The starting design is a nanobody that sits mainly on loops of primo-2, low molecular weight phosphotyrosine protein phosphatase 2 of Drosophila melanogaster.

Starting design: EVQLVESGGGLVQPGGSLTLSCAASGSTFSIYALAWYRQAPGKKRELVAGITHGGRTRYMDSVKGRFTISRDNAKNSVYLQMNSLRAEDTAVYYCAAHTWSEPYGRLDYWGQGTLVTVSS

Target: MGKRSQKSSVLMVCVGNLCRSPIAEAVMRDLVARAGLQGEWHVESAGIEDWHSGHQPDERALNVLARHNIEYNGKARVLAPEDFLEFDYIFAMDLSNLAALRRMAPKGTTAKLLILGNFGLKPDERIIEDPYYDIGEASFEEIYRQCSIACRNFLKQARLKQIM

Co-folded model of the target and the binder:
Amino acid sequence: MGKRSQKSSVLMVCVGNLCRSPIAEAVMRDLVARAGLQGEWHVESAGIEDWHSGHQPDERALNVLARHNIEYNGKARVLAPEDFLEFDYIFAMDLSNLAALRRMAPKGTTAKLLILGNFGLKPDERIIEDPYYDIGEASFEEIYRQCSIACRNFLKQARLKQIM
Amino acid sequence: EVQLVESGGGLVQPGGSLTLSCAASGSTFSIYALAWYRQAPGKKRELVAGITHGGRTRYMDSVKGRFTISRDNAKNSVYLQMNSLRAEDTAVYYCAAHTWSEPYGRLDYWGQGTLVTVSS
């Protein structure tokens, strides 16, 4: 068996890949870059539904990321069966997302299907709520805060090999 | 562009029921996520219920079990069935349609609102 040179890989998932998962992807990628770990980590995001494939994220998500000096150029894509075999970690934002991931996962799935907010957030903040119908940007700023804490905690735990 | 017109508001006693309707003109409803919002005097507009393109629903906590959102794409209509009404449900109710346009991003269309008053 040859030495694996491949990166650890993370897929952030929400329903439409427009609001929550792009923020989580951007935050995780930024943390990886600032830690000098771009050669070791691969980060993407995807949606459970294909309604908006090819579209840029919700402007509110982009505005929040820009306020935190994070550029994001990704576009929405739908989750594919191959993702369950190609990614080490697939993160749901809420329990509905996790249930959908479990239903979609093919036999032989090797990815760990996890709730992102279980990493370092207080119990009453662990669900990263769908902001789609919210008015304004306040909920998107909260999602940024939640993702920042969770991604930082996950990265720390993953590097200490504490994730089961 | 889509124009939304709400109907069905009015005065109702506590514990009563109303059905709000919202009809669209100008485009096929199936491309929109649809929602009902409400605004009570002196308060910010808030989500009451939403229904996605695929029919998945979401409700604010205080209306779960009492209100039901539904859509009829063939009739270009969205409905809010309101049961067990309470005084705190008094508000102007707005129909909204949400979609996506590549050069402009998210687009939101709003109706003019229909008043619901719950009073003994």
């Amino acid at each position: 068996m040859g030495k694996r040179s491949q990166k650890s890989s993370v897929l952030m998932v929400c329903v439409g890949n427009l609001c929550r998962s792009p923020i989580a992807e951007a935050v995780m990628r930024d943390l990886v870059a600032r830690a000098g770990l771009q050669g070791e980590w691969h980060v993407e995001s995807a949606g459970i539904e294909d309604w908006h494939s090819g579209h840029q994220p919700d402007e509110r998500a982009l505005n929040v990321l820009a306020r935190h000096n994070i550029e994001y150029n990704g576009k929405a894509r739908v989750l594919a069966p191959e993702d369950f075999l190609e990614f080490d970690y697939i993160f749901a934002m809420d329990l509905s997302n996790l249930a959908a991931l479990r239903r979609m996962a093919p036999k032989g799935t090797t990815a760990k299907l996890l709730i992102l907010g279980n990493f370092g957030l207080k119990p009453d903040e662990r669900i990263i709520e769908d902001p789609y119908y919210d008015i304004g940007e306040a909920s998107f700023e909260e999602i940024y805060r939640q993702c920042s804490i969770a991604c930082r905690n996950f990265l720390k735990q993953a590097r200490l090999k504490q994730i089961m | 562009e889509v124009q939304l017109v709400e109907s069905g508001g009015g005065l109702v006693q506590p514990g009563g029921s109303l059905t709000l309707s919202c009809a669209a003109s100008g485009s096929t409803f199936s491309i929109y996520a649809l929602a009902w919002y409400r605004q009570a005097p002196g308060k910010k507009r808030e989500l009451v219920a939403g229904i996605t393109h695929g029919g998945r629903t979401r409700y604010m906590d205080s209306v779960k079990g009492r209100f039901t959102i539904s859509r009829d794409n063939a009739k270009n209509s969205v409905y809010l069935q309101m049961n067990s009404l309470r005084a705190e449900d008094t508000a102007v109710y707005y129909c909204a349609a949400h979609t996506w346009s590549e050069p402009y991003g998210r687009l939101d269309y709003w109706g003019q609102g229909t008043l619901v008053t719950v009073s003994s």

Every structure and binding outcome here is computed, not measured. Numbering is sequential along each chain, without an antibody scheme.

The binder's Ala33, Ala35, Tyr37, Leu47 and His98 gather around target Tyr132 and Tyr133, while its Thr52 and His53 lie against target Trp51. Binder Arg56 and Arg106 form salt bridges with target Glu49 and Asp58, respectively. Each candidate is made from the best design so far, called the parent, and compared with it.

## Candidate 1

Problem: What do L34M in CDR1 and L107T in CDR3 do together?

Solution: The candidate scores level with the parent and is set aside. Methionine, like leucine, only grazes target Tyr133, and position 107 has no lasting target contact. Binder Tyr32 gains packing against target Leu18, Trp51 and His52, to no evident benefit.

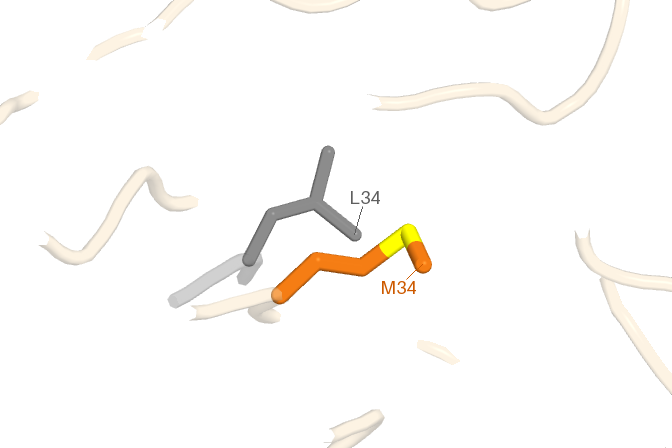
L34M, with no target residue near enough to draw; close-ups show old side chains in gray, new ones in orange and target residues in blue. Throughout, dashed lines are the polar contacts of just the one model drawn; the text goes by what most predictions agree on, which may be fewer bonds.

## Candidate 2

Problem: How do H53S and R56M, both in CDR2, fare?

Solution: The pair is computed to be unfavorable, so the parent stays. Binder Ser53 still meets target Trp51, but Met56 loses the salt bridge to target Glu49 and only brushes it and Val15. Removing the acid's polar partner may be the cost, as may shrinking the side chain beside the tryptophan.

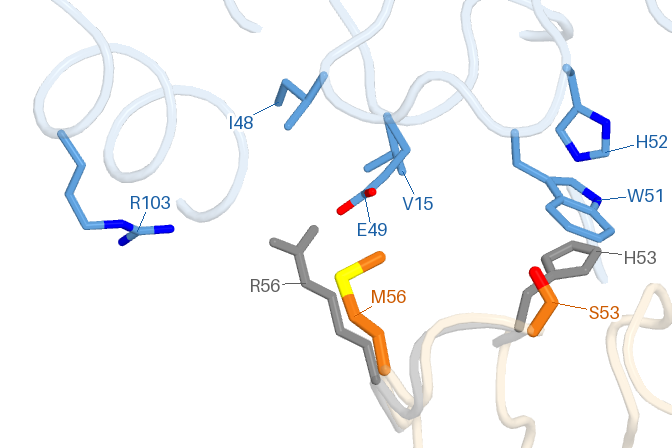
H53S and R56M near target Val15, Glu49 and Trp51.

## Candidate 3

Problem: What if the same positions receive H53Y and R56H?

Solution: This candidate scores far above the parent and replaces it. Binder Tyr53 keeps the contact with target Trp51. His56 trades the salt bridge for a hydrogen bond to target Glu49 and fits against Val15, Ile48 and Glu49. Binder Tyr32 also engages target Glu49, Trp51 and His52, while framework Tyr37 and Arg45 let go of target Ile135.

A larger aromatic ring plausibly suits the tryptophan, and histidine can combine packing with hydrogen bonding, but neither substitution can be credited alone.

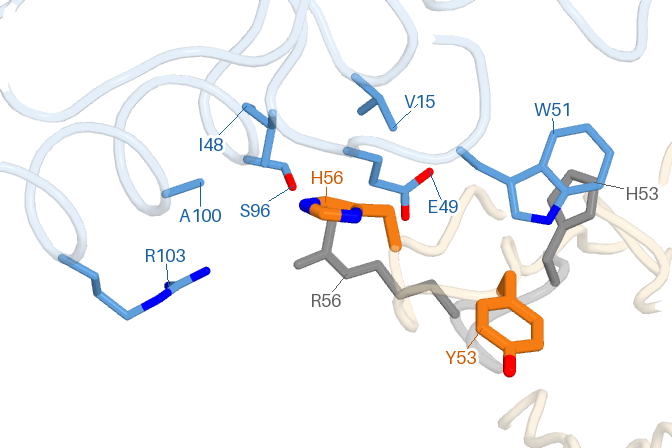
H53Y and R56H with target Val15, Ile48, Glu49 and Trp51.

## Candidate 4

Problem: What follows from reversing a CDR2 charge with R58E?

Solution: The change is computed to be about neutral and is not kept. Binder Arg58 hydrogen-bonds to the backbone of target Asp130 and pairs with Asp134. Glutamate loses both links and sits near the target's negative Asp94 and Asp130, though it still touches Tyr133. These contacts suggest a penalty and do not explain the result.

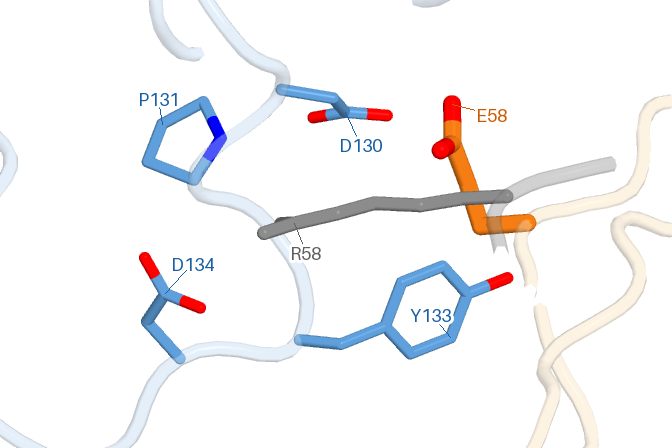
R58E beside target Asp130, Tyr133 and Asp134.

## Candidate 5

Problem: Do Y104S and L107T in CDR3 make a difference?

Solution: Together they score above the parent, and both are carried forward. Neither position holds a steady contact with the target before or after, and binder Arg58 loses its packing against target Asp130. The contacts leave the gain unexplained, though an effect on loop shape is possible.

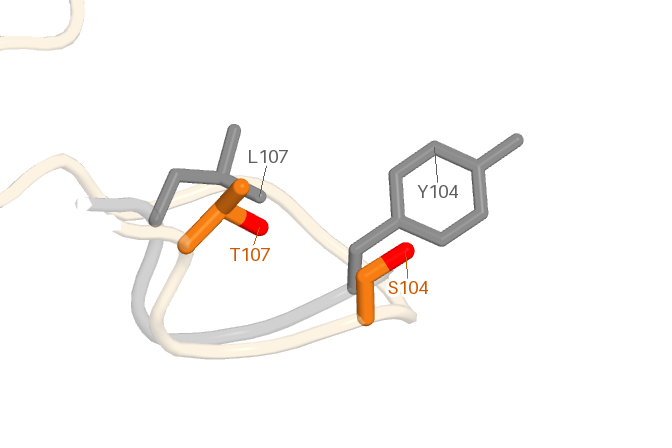
Y104S and L107T, with no target residue close enough to show.

## Candidate 6

Problem: How does H56R in CDR2 combine with framework D61K and T107E in CDR3?

Solution: The combination scores about even with the parent, which stays. In this parent, His56 touches target Val15 and hydrogen-bonds to Ser96; arginine instead forms a salt bridge with Glu49. Positions 61 and 107 make no stable contact. Binder Thr52 loses a hydrogen bond to target Glu49 while binder Arg58 gains a salt bridge to target Asp130, so gains and losses may cancel.

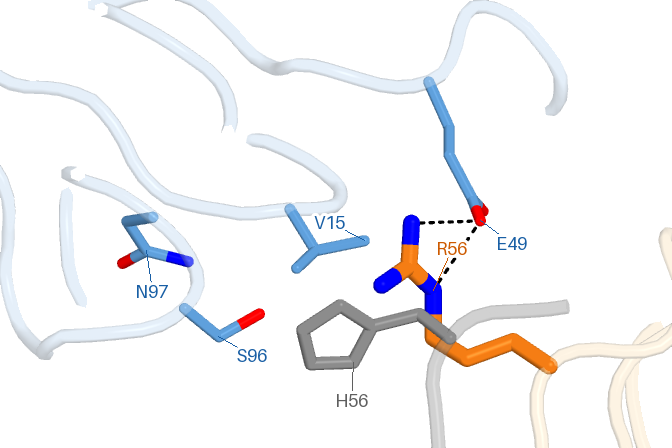
H56R among target Val15, Glu49 and Ser96.

## Candidate 7

Problem: What is the effect of H98S in CDR3?

Solution: It scores far below the parent and is dropped. Binder His98 rests against target Tyr132 and Tyr133, whereas with serine the nanobody cannot be placed reliably on the target. The ring probably supplies packing that a small side chain cannot, though there are no dependable new contacts to compare.

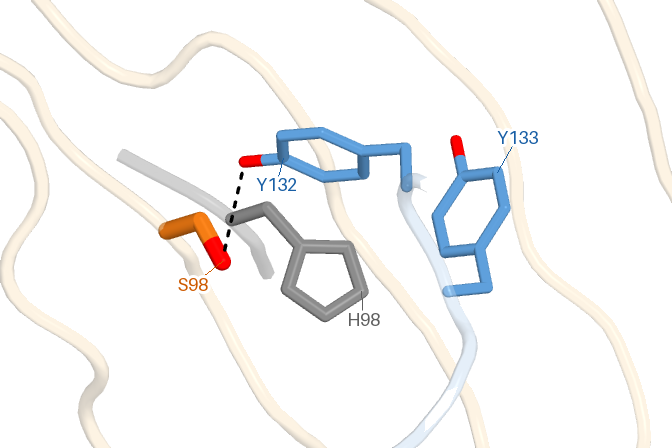
H98S next to target Tyr132 and Tyr133.

## Candidate 8

Problem: What happens with S30R, H56Y and T107K, one in each CDR?

Solution: The set is computed to be slightly unfavorable and is not adopted. Binder Arg30 lies against target Trp51, which serine only skims. Tyr56 contacts target Val15, Ile48 and Glu49 but lacks histidine's hydrogen bond to Ser96, and Lys107 finds no steady partner. Binder Trp100 loses contact with target Trp51 and Gln56, which may offset the added packing.

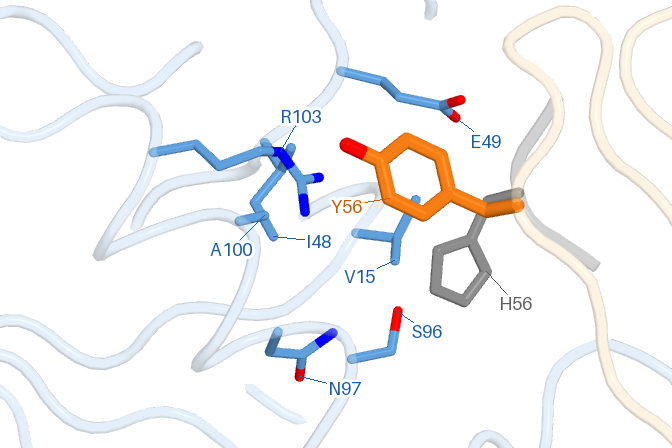
H56Y with target Val15, Ile48, Glu49 and Ser96.

## Candidate 9

Problem: How does the design respond to S30R in CDR1 with R58K in CDR2?

Solution: It scores much the same, and the parent stands. Binder Lys58 preserves arginine's hydrogen bond to the target Asp130 backbone and its contact with Tyr133. Arg30 again settles against target Trp51, while binder Trp100 loses target Trp51, His52 and Gln56. The two binder residues may compete for this patch.

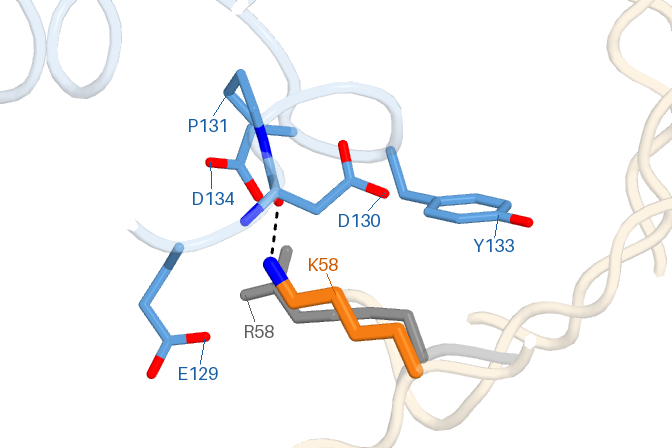
R58K near target Glu129, Asp130 and Tyr133.

## Candidate 10

Problem: What does R58K do alone?

Solution: It is computed to be favorable, and the candidate becomes the parent. Lysine makes the same contacts with target Asp130 and Tyr133 as arginine, so these do not explain the gain. Candidate 9 differs only by S30R, which suggests that Arg30 cancels the benefit there.

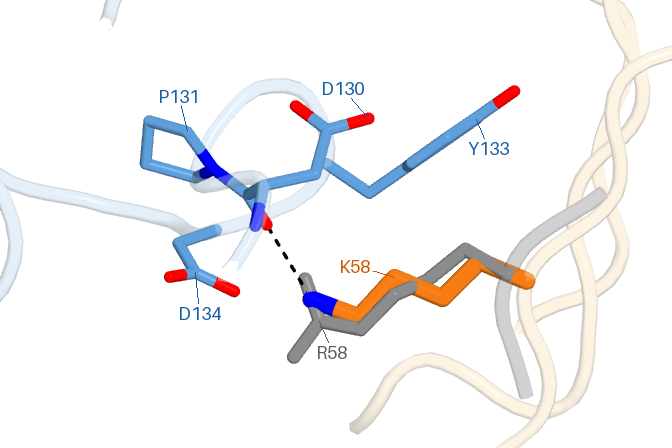
R58K beside target Asp130, Pro131, Tyr133 and Asp134.

## Candidate 11

Problem: What comes of Y32W in CDR1 with H56K and K58R in CDR2?

Solution: The candidate scores far below the parent and is discarded. Binder Trp32 still meets target Trp51 and Tyr132 but loses tyrosine's hydrogen bond to Glu49 and contact with His52. His56 in this parent touches target Val15 and hydrogen-bonds to Glu49, whereas Lys56 holds no lasting contact. Arg58 keeps lysine's contacts.

Binder Thr52 also releases target Glu49, and binder Ser30 loses a hydrogen bond to target Trp51. Stripping Glu49 of its partners is a likely cause, although no single substitution is isolated.

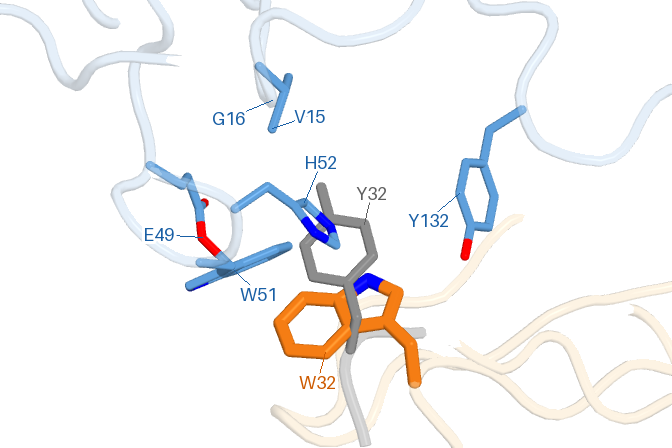
Y32W among target Glu49, Trp51, His52 and Tyr132.

## Candidate 12

Problem: How does A33S in CDR1 fare alongside H56R and K58R?

Solution: The trio is computed to be unfavorable, leaving the parent in place. Binder Ser33 adds a hydrogen bond to target Tyr132, and Arg56 and Arg58 form salt bridges with target Glu49 and Asp130, respectively. However, His56's packing and hydrogen bond disappear, as do the bonds from binder Thr52 to target Glu49 and binder Ser30 to target Trp51. The new charge pairs apparently do not compensate.

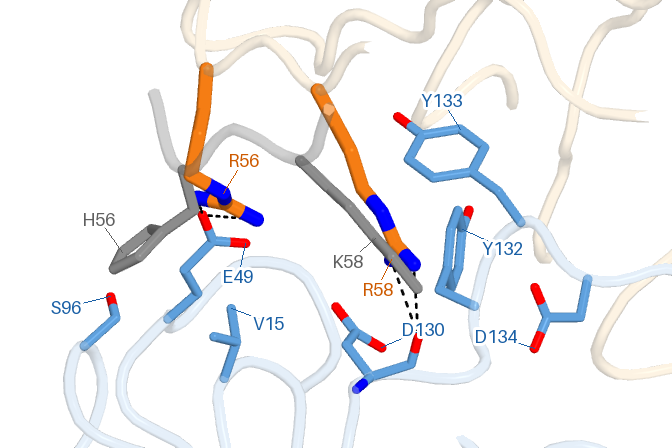
H56R and K58R with target Glu49, Asp130 and Tyr133.

## Candidate 13

Problem: What if F29S in CDR1 accompanies H56R and K58R?

Solution: This version scores below the parent and is not retained. Binder Ser29 just brushes target Trp51, where phenylalanine has no steady contact, and Arg58 matches lysine's contacts. Arg56 pairs with target Glu49, but binder Ser30 and Thr52 again lose their hydrogen bonds, which may contribute to the decline.

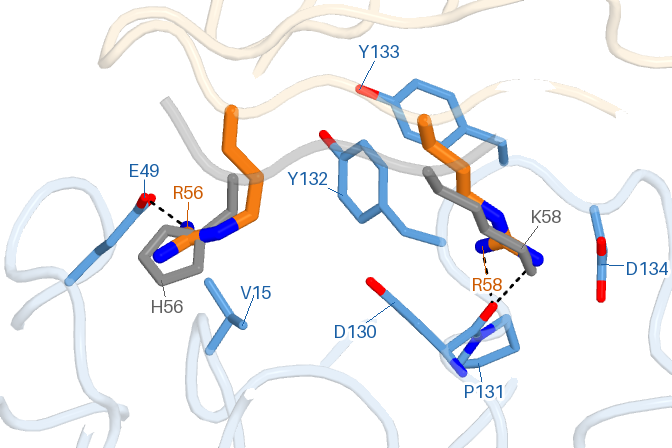
H56R and K58R near target Val15, Glu49 and Asp130.

## Candidate 14

Problem: Where do H56R and K58R lead with A97T in CDR3?

Solution: The result is computed to be unfavorable, and the parent is kept. Neither residue at position 97 engages the target steadily. Binder Arg56 bridges to target Glu49, Arg58 keeps lysine's contacts, and Ser30 and Thr52 lose the same hydrogen bonds. The recurring pattern implicates the shared arginine substitutions, but since K58R undoes an earlier gain, H56R cannot take the blame alone.

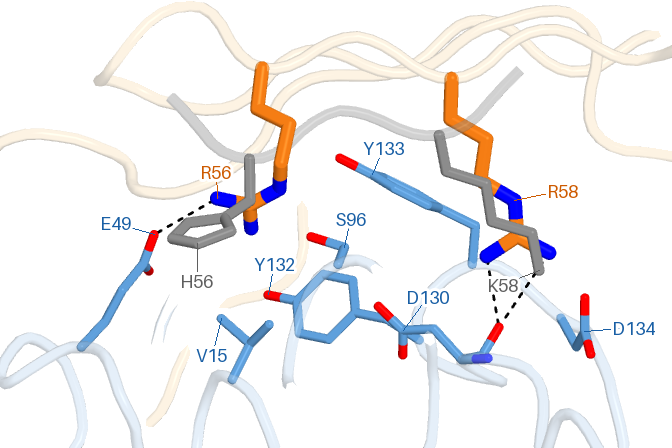
H56R and K58R alongside target Glu49, Ser96, Asp130 and Tyr133.

## The resulting design

Candidate 10 is the best overall. It carries H53Y, R56H, R58K, Y104S and L107T, scores far above the starting design, and has a confidently predicted interface.

Final design: EVQLVESGGGLVQPGGSLTLSCAASGSTFSIYALAWYRQAPGKKRELVAGITYGGHTKYMDSVKGRFTISRDNAKNSVYLQMNSLRAEDTAVYYCAAHTWSEPSGRTDYWGQGTLVTVSS

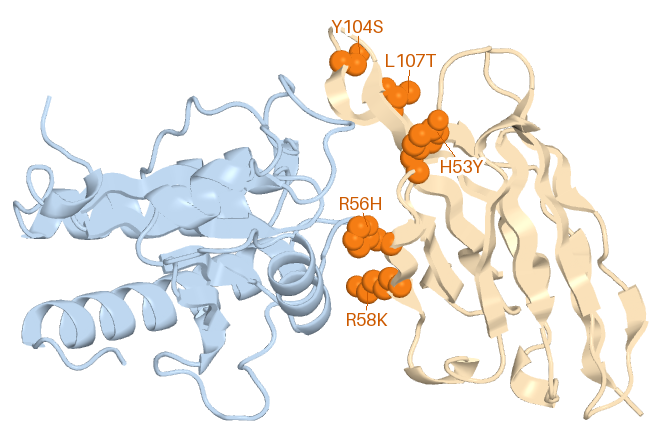
The final complex, with the target pale blue, the binder pale orange and side chains that differ from the start as orange spheres.

## What this target wants

The predictions favor a binder that encloses target Tyr132 and Tyr133, using Ala33, Ala35, Leu47 and the ring of His98 for packing, and Tyr37 and Arg106 for hydrogen bonds to the target backbone. Around target Trp51 they favor aromatic side chains, the binder's Tyr32, Tyr53 and Trp100, with a small serine at 30. Target Glu49 appears best served by hydrogen bonds from binder Tyr32, Thr52 and His56. Lysine is preferred to arginine at binder position 58, and Ser104 with Thr107 helps without steady contact.

The predictions argue against shrinking His98 to serine, placing arginine at 30, and combinations that dismantle the hydrogen bonds around target Glu49. Although the site is rich in acidic residues, extra salt bridges are no reliable route to stronger predicted binding.